Substitutions in a minibinder against a Polyangium DUF6968 domain-containing protein

Target sequence: MKRVVAERILEFRQSQESKPKNVRVRIGAPQKEGNDWSVEYEIRGPGRRREKRKVWGIDSVQALHMAMGSVPVDVRGIEMLTGGKVTFLGGEDLMFPSFK

Starting binder sequence: MRLFRRFRERFDLEEVKDELERAESFEELYELLSEYTYERALRRLRSYDARKAILIFKEGIYNSYVGENDLEALKKAIFDLAKFIDELYRAERR

Predicted starting complex, target first:
């Protein structure tokens, strides 16, 4: 991912008593791909987990919106896999957009 | 042109079924689900509503299976999403 335009560090705990581990979210700049726009993002952590994803939108705003909305979905996947919990500033609201 | 000869033009449910049957861990199922939604669905489907619906469905799976250790239950849920994606693809084209 060439140009990081947004970053957020989330907290992961395997259990309530565990020391937090970082989950670093980085969102890349929108790039035009034919008639669409794409945004790459990555989630690093907890531990050695690494995920890199690409999403698309009709313009750069929609592509960014799709990326920011996809992040919390992927975080729920990490919680499913690990059995742990991810917070932002100690709270369950990660403060990313959600789809409705 | 030739770069796309091995490329599938639609969501192949028989292939998905085989891939899910072979998976042996939640990690493998997570990666398959990510591939189905990001690489095979969101890249192909142009409708914003379709893309959004897929992500909402996927989030529902994750939320429903926190702490679950029944692989067959998760496989079934992912296959249901795959069927949903196939329906969206058919509705968008032809």
């Amino acid at each position: 991912m060439k140009r990081v335009v947004a970053e957020r560090i989330l907290e992961f705990r395997q259990s309530q008593e565990s020391k937090p581990k970082n989950v670093r979210v980085r969102i890349g700049a929108p790039q035009k791909e034919g008639n669409d726009w794409s945004v790459e993002y990555e989630i690093r952590g907890p531990g050695r987990r690494r995920e890199k994803r690409k999403v698309w939108g009709i313009d750069s705003v929609q592509a960014l919106h799709m990326a920011m909305g996809s992040v919390p979905v992927d975080v729920r996947g990490i919680e499913m896999l690990t059995g742990g919990k991810v917070t932002f500033l100690g709270g369950e609201d990660l403060m990313f957009p959600s789809f409705k | 042109m030739r770069l796309f000869r091995r490329f599938r033009e639609r969501f192949d449910l028989e292939e998905v079924k085989d891939e899910l049957e072979r998976a042996e861990s939640f990690e493998e199922l997570y990666e398959l689900l990510s591939e189905y939604t990001y690489e095979r669905a969101l890249r192909r489907l142009r409708s914003y509503d379709a893309r959004k619906a897929i992500l909402i469905f996927k989030e529902g799976i994750y939320n429903s299976y926190v702490g679950e250790n029944d692989l067959e239950a998760l496989k079934k849920a992912i296959f249901d999403l795959a069927k949903f994606i196939d329906e969206l693809y058919r509705a968008e084209r032809r």

The structures described here, like every gain, loss or lack of change in binding, are computed estimates rather than measurements.

1. E27M/V66R is predicted to bind more weakly than the starting design. Binder E27, in helix 3, forms a salt bridge with target R49, which methionine trades for packing against R49 and L81. In a binder loop, V66 only grazes target M80, whereas arginine lies against E79 and M80 and hydrogen-bonds to the G84 backbone. Binder R51 also loses its salt bridge to target D36. The new contacts may not repay the lost charge pairing, and the starting design remains the running best.

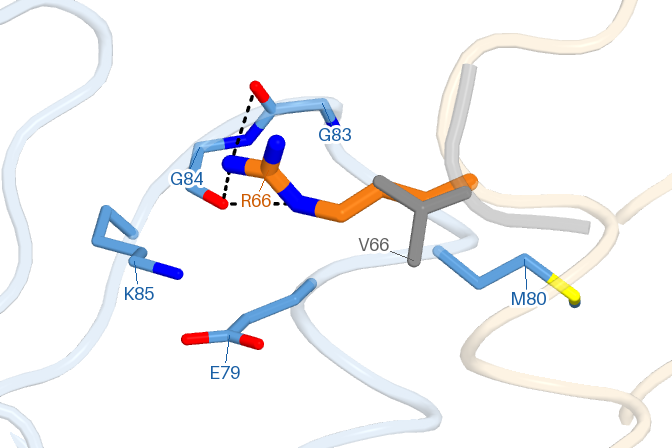
V66R near target E79, M80 and G84, with the old side chain in gray, the new one in orange and target residues in blue. Only one of the repeated predictions is pictured each time, with dashes for its possible hydrogen bonds; the discussion ignores those that don't recur across predictions.

2. With Y30E/S34D, predicted affinity falls sharply. Binder Y30, in helix 3, hydrogen-bonds to target E51 and rests against E51, G77 and L81. Glutamate pairs with target R49 but gives up that packing and puts a negative charge beside E51. One turn along, aspartate replaces the S34 hydrogen bond to target R53 with a salt bridge, while binder E27 loses its bridge to R49. Loss of the ring and charge repulsion are plausible causes, although neither substitution is isolated.

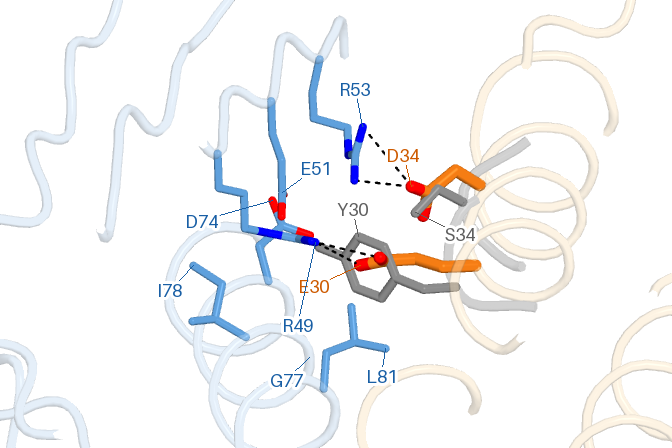
Y30E/S34D with target R49, E51, R53, G77 and L81.

3. E59G decreases predicted affinity. Binder E59, in helix 4, packs against target V73, which glycine scarcely reaches. The cost may come from uncovering this nonpolar side chain, and perhaps from the flexibility that makes glycine a poor helix former.

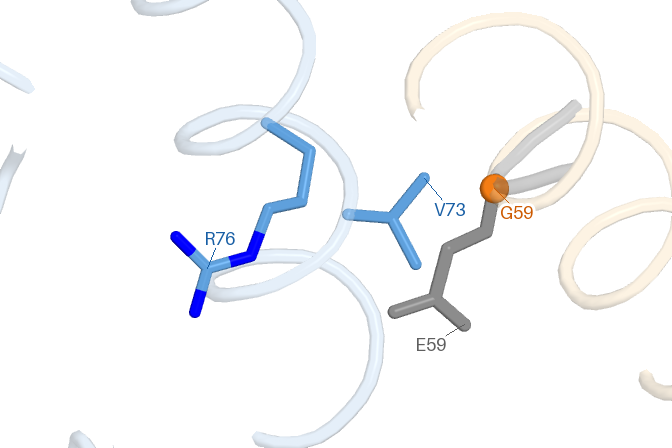
E59G beside target V73 and R76.

4. The E59Q/Y62L design is predicted to bind worse. Glutamine keeps the contact with target V73, and leucine, also in helix 4, meets the same target residues as Y62: V73, R76, G77 and M80. Elsewhere, binder N63 gains a hydrogen bond to target R76, while binder R51 loses one to the target W56 backbone. The contacts do not clearly explain the result, though leucine may cover this helical surface less fully than a broad ring.

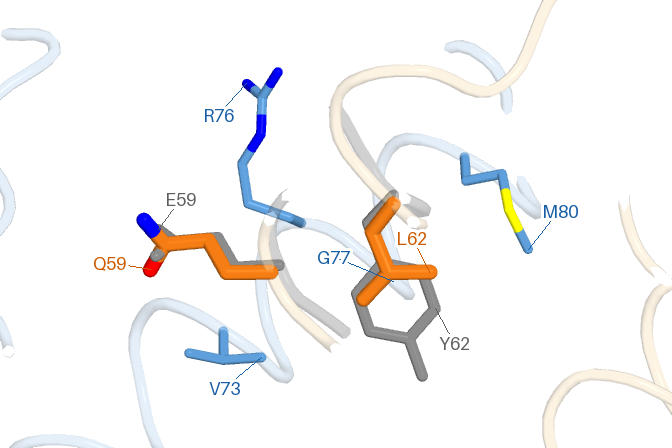
E59Q/Y62L against target V73, R76, G77 and M80.

5. N63E/I78V is predicted to bind more tightly. Binder N63, in helix 4, only brushes target R76, whereas glutamate forms a salt bridge with target K100. Binder E59 now pairs with K100 too, so acids on neighboring helical turns share the lysine. Binder position 78, in helix 5, has no persistent target contact as either isoleucine or valine. The charge pairing is therefore the likelier cause, although an effect of I78V within the binder cannot be excluded. This design becomes the running best.

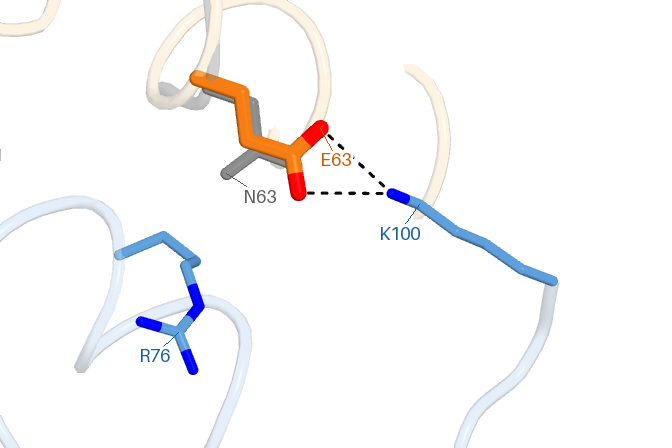
N63E with target R76 and K100.

6. R43M/K52F leaves predicted affinity about the same. In helix 3, methionine preserves the packing of R43 against target W56 but cannot keep its salt bridge to target E33. In helix 4, phenylalanine extends the contact of K52 with target F99 to include H65 and M66. Binder Y48 also engages more of the target, while binder E63 loses its bridge to K100. Gains and losses may cancel, and the pair is not carried forward.

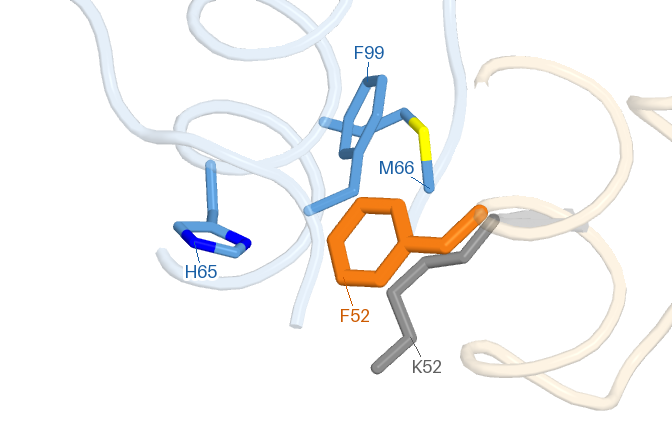
K52F among target H65, M66 and F99.

7. Y62N lowers predicted affinity. Asparagine hydrogen-bonds to the backbone of target V73 and still meets R76 and G77, but lacks the packing of tyrosine against V73 and M80. Binder Y30 also loses its hold on target E51. Together with design 4, this suggests that a large aromatic side chain suits the patch, where glycine leaves room for a ring to lie close to the target helix.

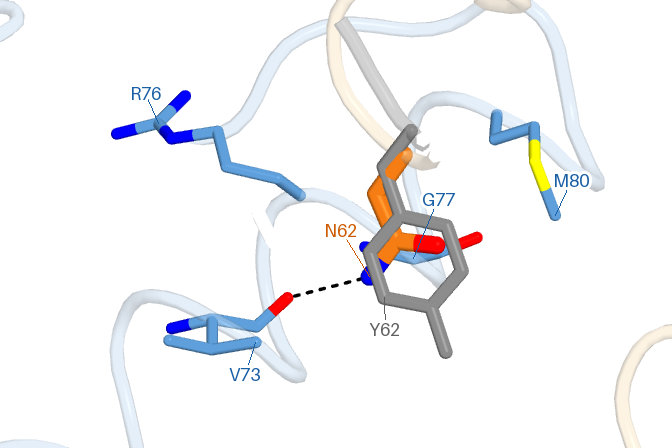
Y62N facing target V73, R76, G77 and M80.

8. For L55M/E59G, predicted affinity is essentially unchanged. Binder L55, in helix 4, contacts target F99, and the longer methionine also reaches S70 and V73. Glycine removes the packing of E59 against target V73, R76 and K100, and neither position 59 nor binder E63 now pairs with K100. Since E59G alone is unfavorable in design 3, methionine may be compensating, though the two backgrounds differ. The running best stays as it is.

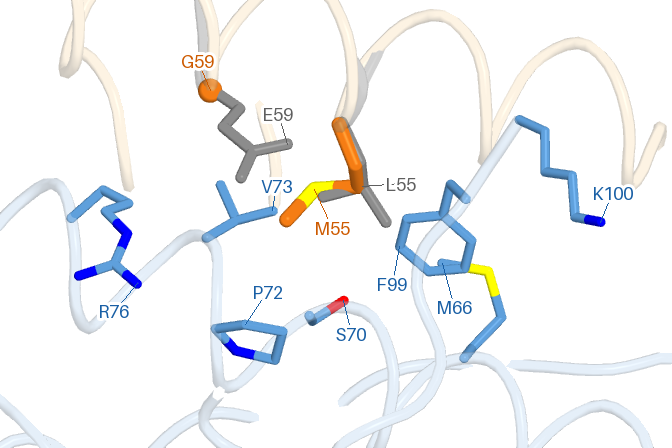
L55M/E59G with target S70, V73, R76, F99 and K100.

9. Y30K/R51L is predicted to bind far worse. The binder cannot be placed reliably on the target, so its new contacts are unknown. In the running best, Y30 engages target E51, G77 and L81, while binder R51, in helix 4, hydrogen-bonds to the target W56 backbone and lies against W56 and M66. Lysine has no ring, and a leucine side chain cannot donate a hydrogen bond. Separate parts of the interface may thus be disrupted together, with the share of each unresolved.

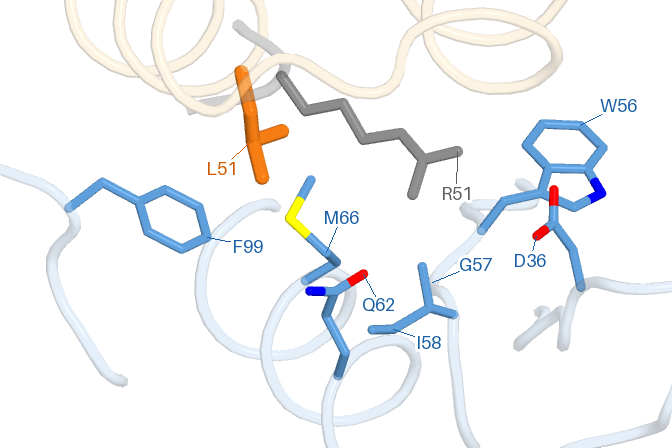
R51L, laid onto the pose of the earlier design, near target D36, W56, Q62 and M66.

10. With Y30H, predicted affinity decreases. Histidine retains the hydrogen bond to target E51 and the packing against E51, G77 and L81, so its own contacts do not account for the change. Elsewhere, among other shifts, binder R51 loses its hydrogen bond to the target W56 backbone and binder Y65 leaves target M80. The smaller, more polar ring may fill the site less well.

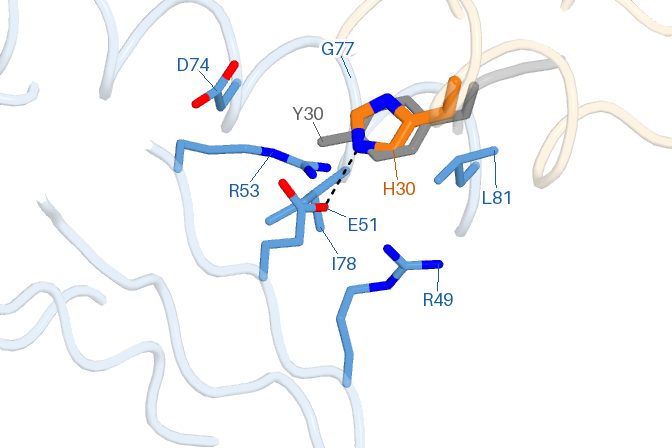
Y30H beside target E51, G77 and L81.

11. The Y30V/I56M design is predicted to bind more weakly. Valine keeps only the contact with target L81, losing G77 and the hydrogen bond to E51. In helix 4, methionine touches target F99 and K100 just as I56 does. The contacts point to the short, nonpolar side chain at binder position 30 as the likelier cause, but I56M is not tested separately.

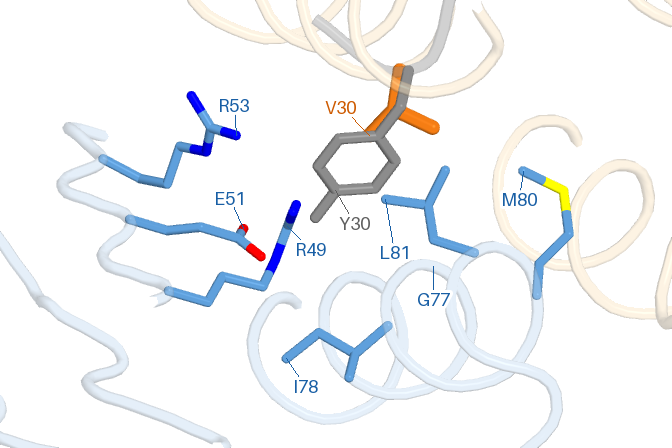
Y30V near target E51, G77, M80 and L81.

12. Y30L is predicted to bind worse. Leucine settles against target M80 and L81, which suit its hydrocarbon side chain, but gives up the contacts of tyrosine with E51 and G77. Binder E31 also loses its salt bridge to target R53. Hydrophobic character alone appears insufficient at a site with both a nonpolar surface and an acidic edge.

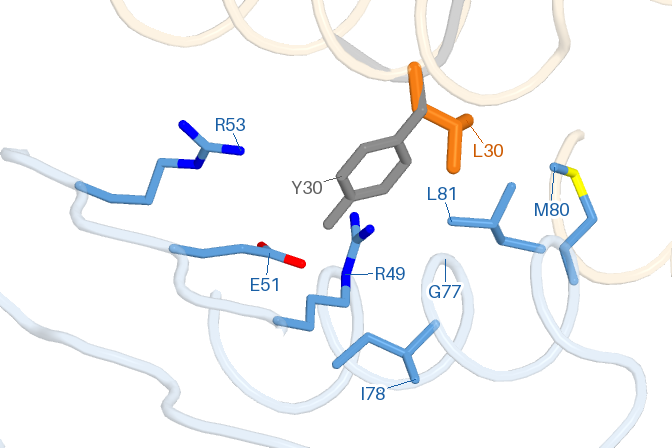
Y30L with target E51, G77, M80 and L81.

13. E27Q/Y38R makes little difference to predicted affinity. Glutamine gives up the salt bridge from binder E27 to target R49. Binder Y38, in helix 3, hydrogen-bonds to target Y41 and D74 and packs against R53, V55, S70 and D74, whereas arginine finds no lasting partner. Binder Y30 and Y48 gain some contact, but this does not readily explain why such losses are tolerated. Neither substitution is kept.

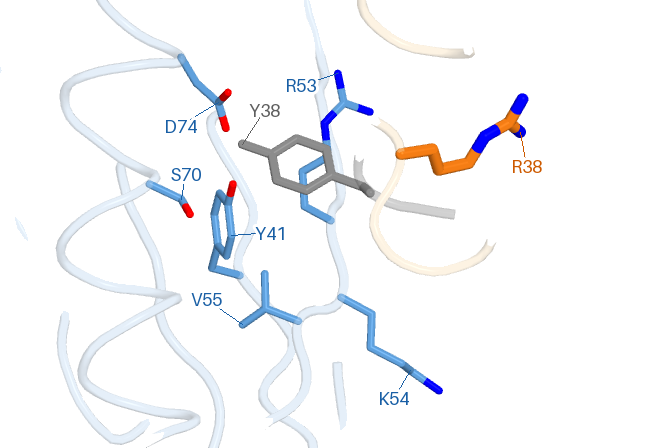
Y38R near target Y41, R53, V55 and D74.

14. With Y30R, predicted affinity falls. Arginine forms a salt bridge with target E51, hydrogen-bonds to the D74 backbone and retains the packing of tyrosine against G77 and L81. It also brings positive charge close to target R53. That repulsion, along with the exchange of a rigid ring for a flexible chain, may outweigh the new pairing. With target R49, E51 and R53 all nearby, either charge at binder position 30 risks meeting its like.

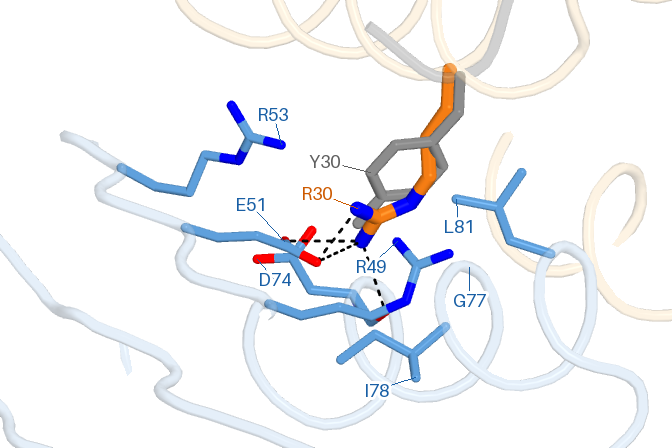
Y30R among target E51, R53, D74, G77 and L81.

15. S34N increases predicted affinity. Binder S34 hydrogen-bonds to target R53, while asparagine packs against it. Binder Y48 gains a hydrogen bond to the target M66 backbone, and binder E31 loses its bridge to R53. The gain belongs to this single substitution, although the contacts give no clear reason for it; a somewhat larger neutral side chain may fit better against the arginine. N34 joins E63 and V78 in the running best.

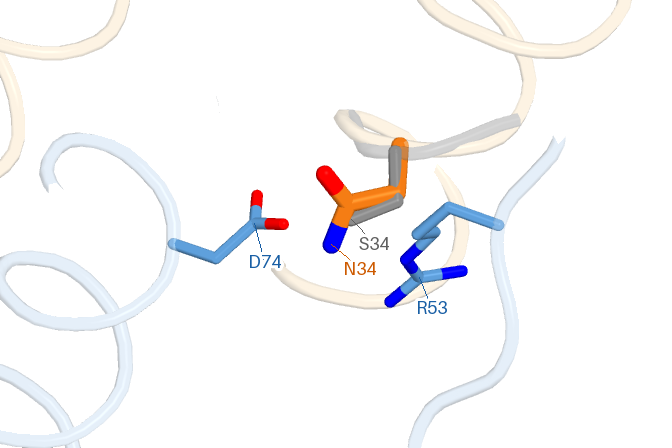
S34N beside target R53 and D74.

16. Y30H/E63W is predicted to bind much more weakly. Histidine keeps the hydrogen bond to target E51 and the contacts with G77 and L81, but no longer packs against E51. Tryptophan rests on target R76 in place of the E63 salt bridge to K100, and binder E59 loses K100 as well. Y30H is already unfavorable alone in design 10, and the larger drop here plausibly reflects the added loss of charge pairing.

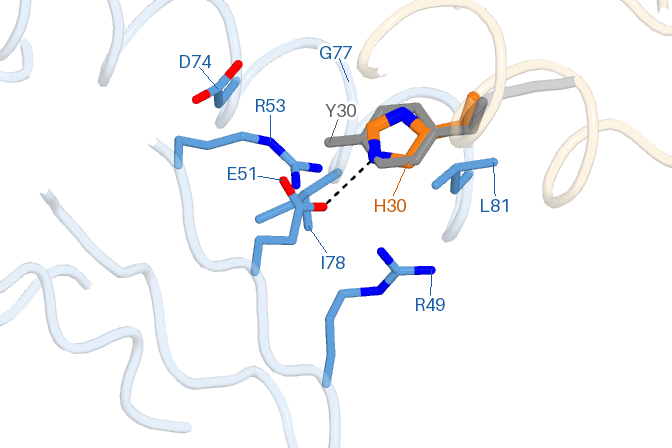
Y30H with target E51, R53, G77 and L81.

17. With L42Q/L55M, predicted affinity rises. Binder L42, in helix 3, hardly reaches target V55 and W56, whereas glutamine packs against V55 and hydrogen-bonds to the backbone of W56, a good use of an amide beside a strand. As in design 8, methionine adds target S70 and V73 to the F99 contact. Binder R51 trades packing against W56 for a hydrogen bond to target Q62. Either substitution or both may supply the gain, and both enter the running best.

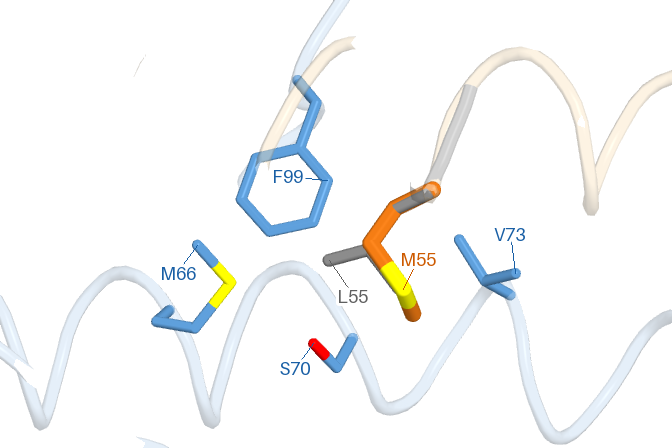
L55M among target M66, S70, V73 and F99.

18. Y38K/Y65G is predicted to bind about as well as the running best. Lysine preserves the hydrogen bond of Y38 to target Y41 and its contact with V55, and forms a salt bridge with D74, but sits near the like charge of R53. Glycine removes the helix 4 contact between binder Y65 and target M80, while binder E31 regains its bridge to R53. These effects may balance, and the pair is not retained.

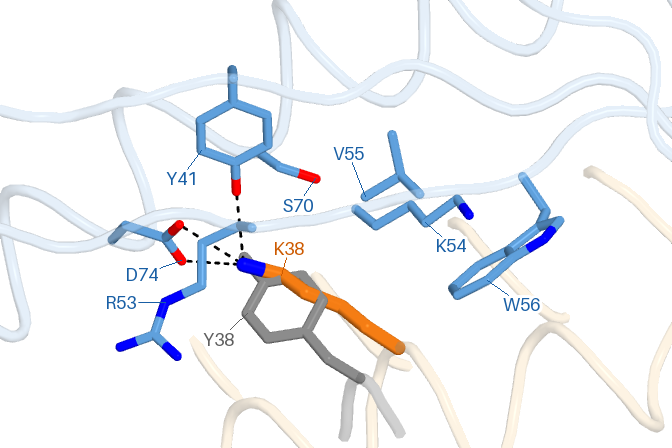
Y38K near target Y41, R53, V55 and D74.

The overall best is design 17, which carries S34N/L42Q/L55M/N63E/I78V. It is predicted to bind far better than the starting design, and its interface is modelled with confidence.

Final binder sequence: MRLFRRFRERFDLEEVKDELERAESFEELYELLNEYTYERAQRRLRSYDARKAIMIFKEGIYESYVGENDLEALKKAVFDLAKFIDELYRAERR

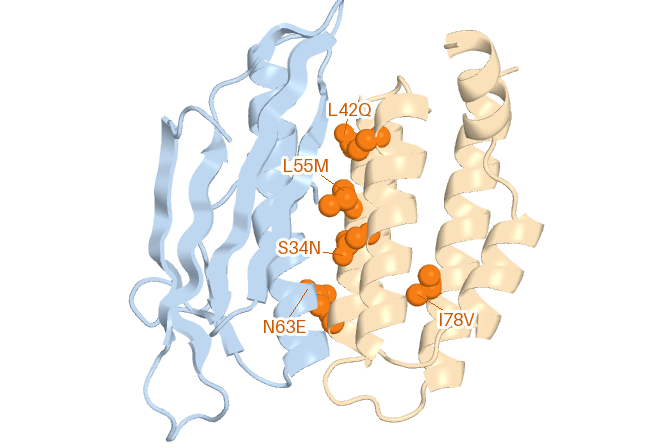
The final complex, with the target in pale blue, the binder in pale orange and the side chains that differ from the start as orange spheres.

The predictions favor a binder whose helices 3 and 4 carry the interface, with tyrosine at positions 30 and 62. Y30 combines a hydrogen bond to target E51 with packing over G77 and L81, and every design that replaces it is predicted to bind worse. Y62 covers target V73, R76, G77 and M80. The predictions also favor asparagine at binder position 34, against target R53. Support from paired substitutions extends to glutamine at 42 for the target W56 backbone, methionine at 55 for target S70, V73 and F99, and glutamate at 63, which joins binder E59 at target K100. Binder Y48 and R51 hold the region around target Q62 and M66, though neither is tested alone.

The predictions argue against charged, aliphatic or smaller aromatic side chains at binder position 30, smaller side chains at 62, and an uncompensated glycine at 59. Binder positions 38, 43, 52 and 65 appear more tolerant in the pairs tried, so a residue with extensive modelled contacts is not necessarily one on which predicted affinity depends.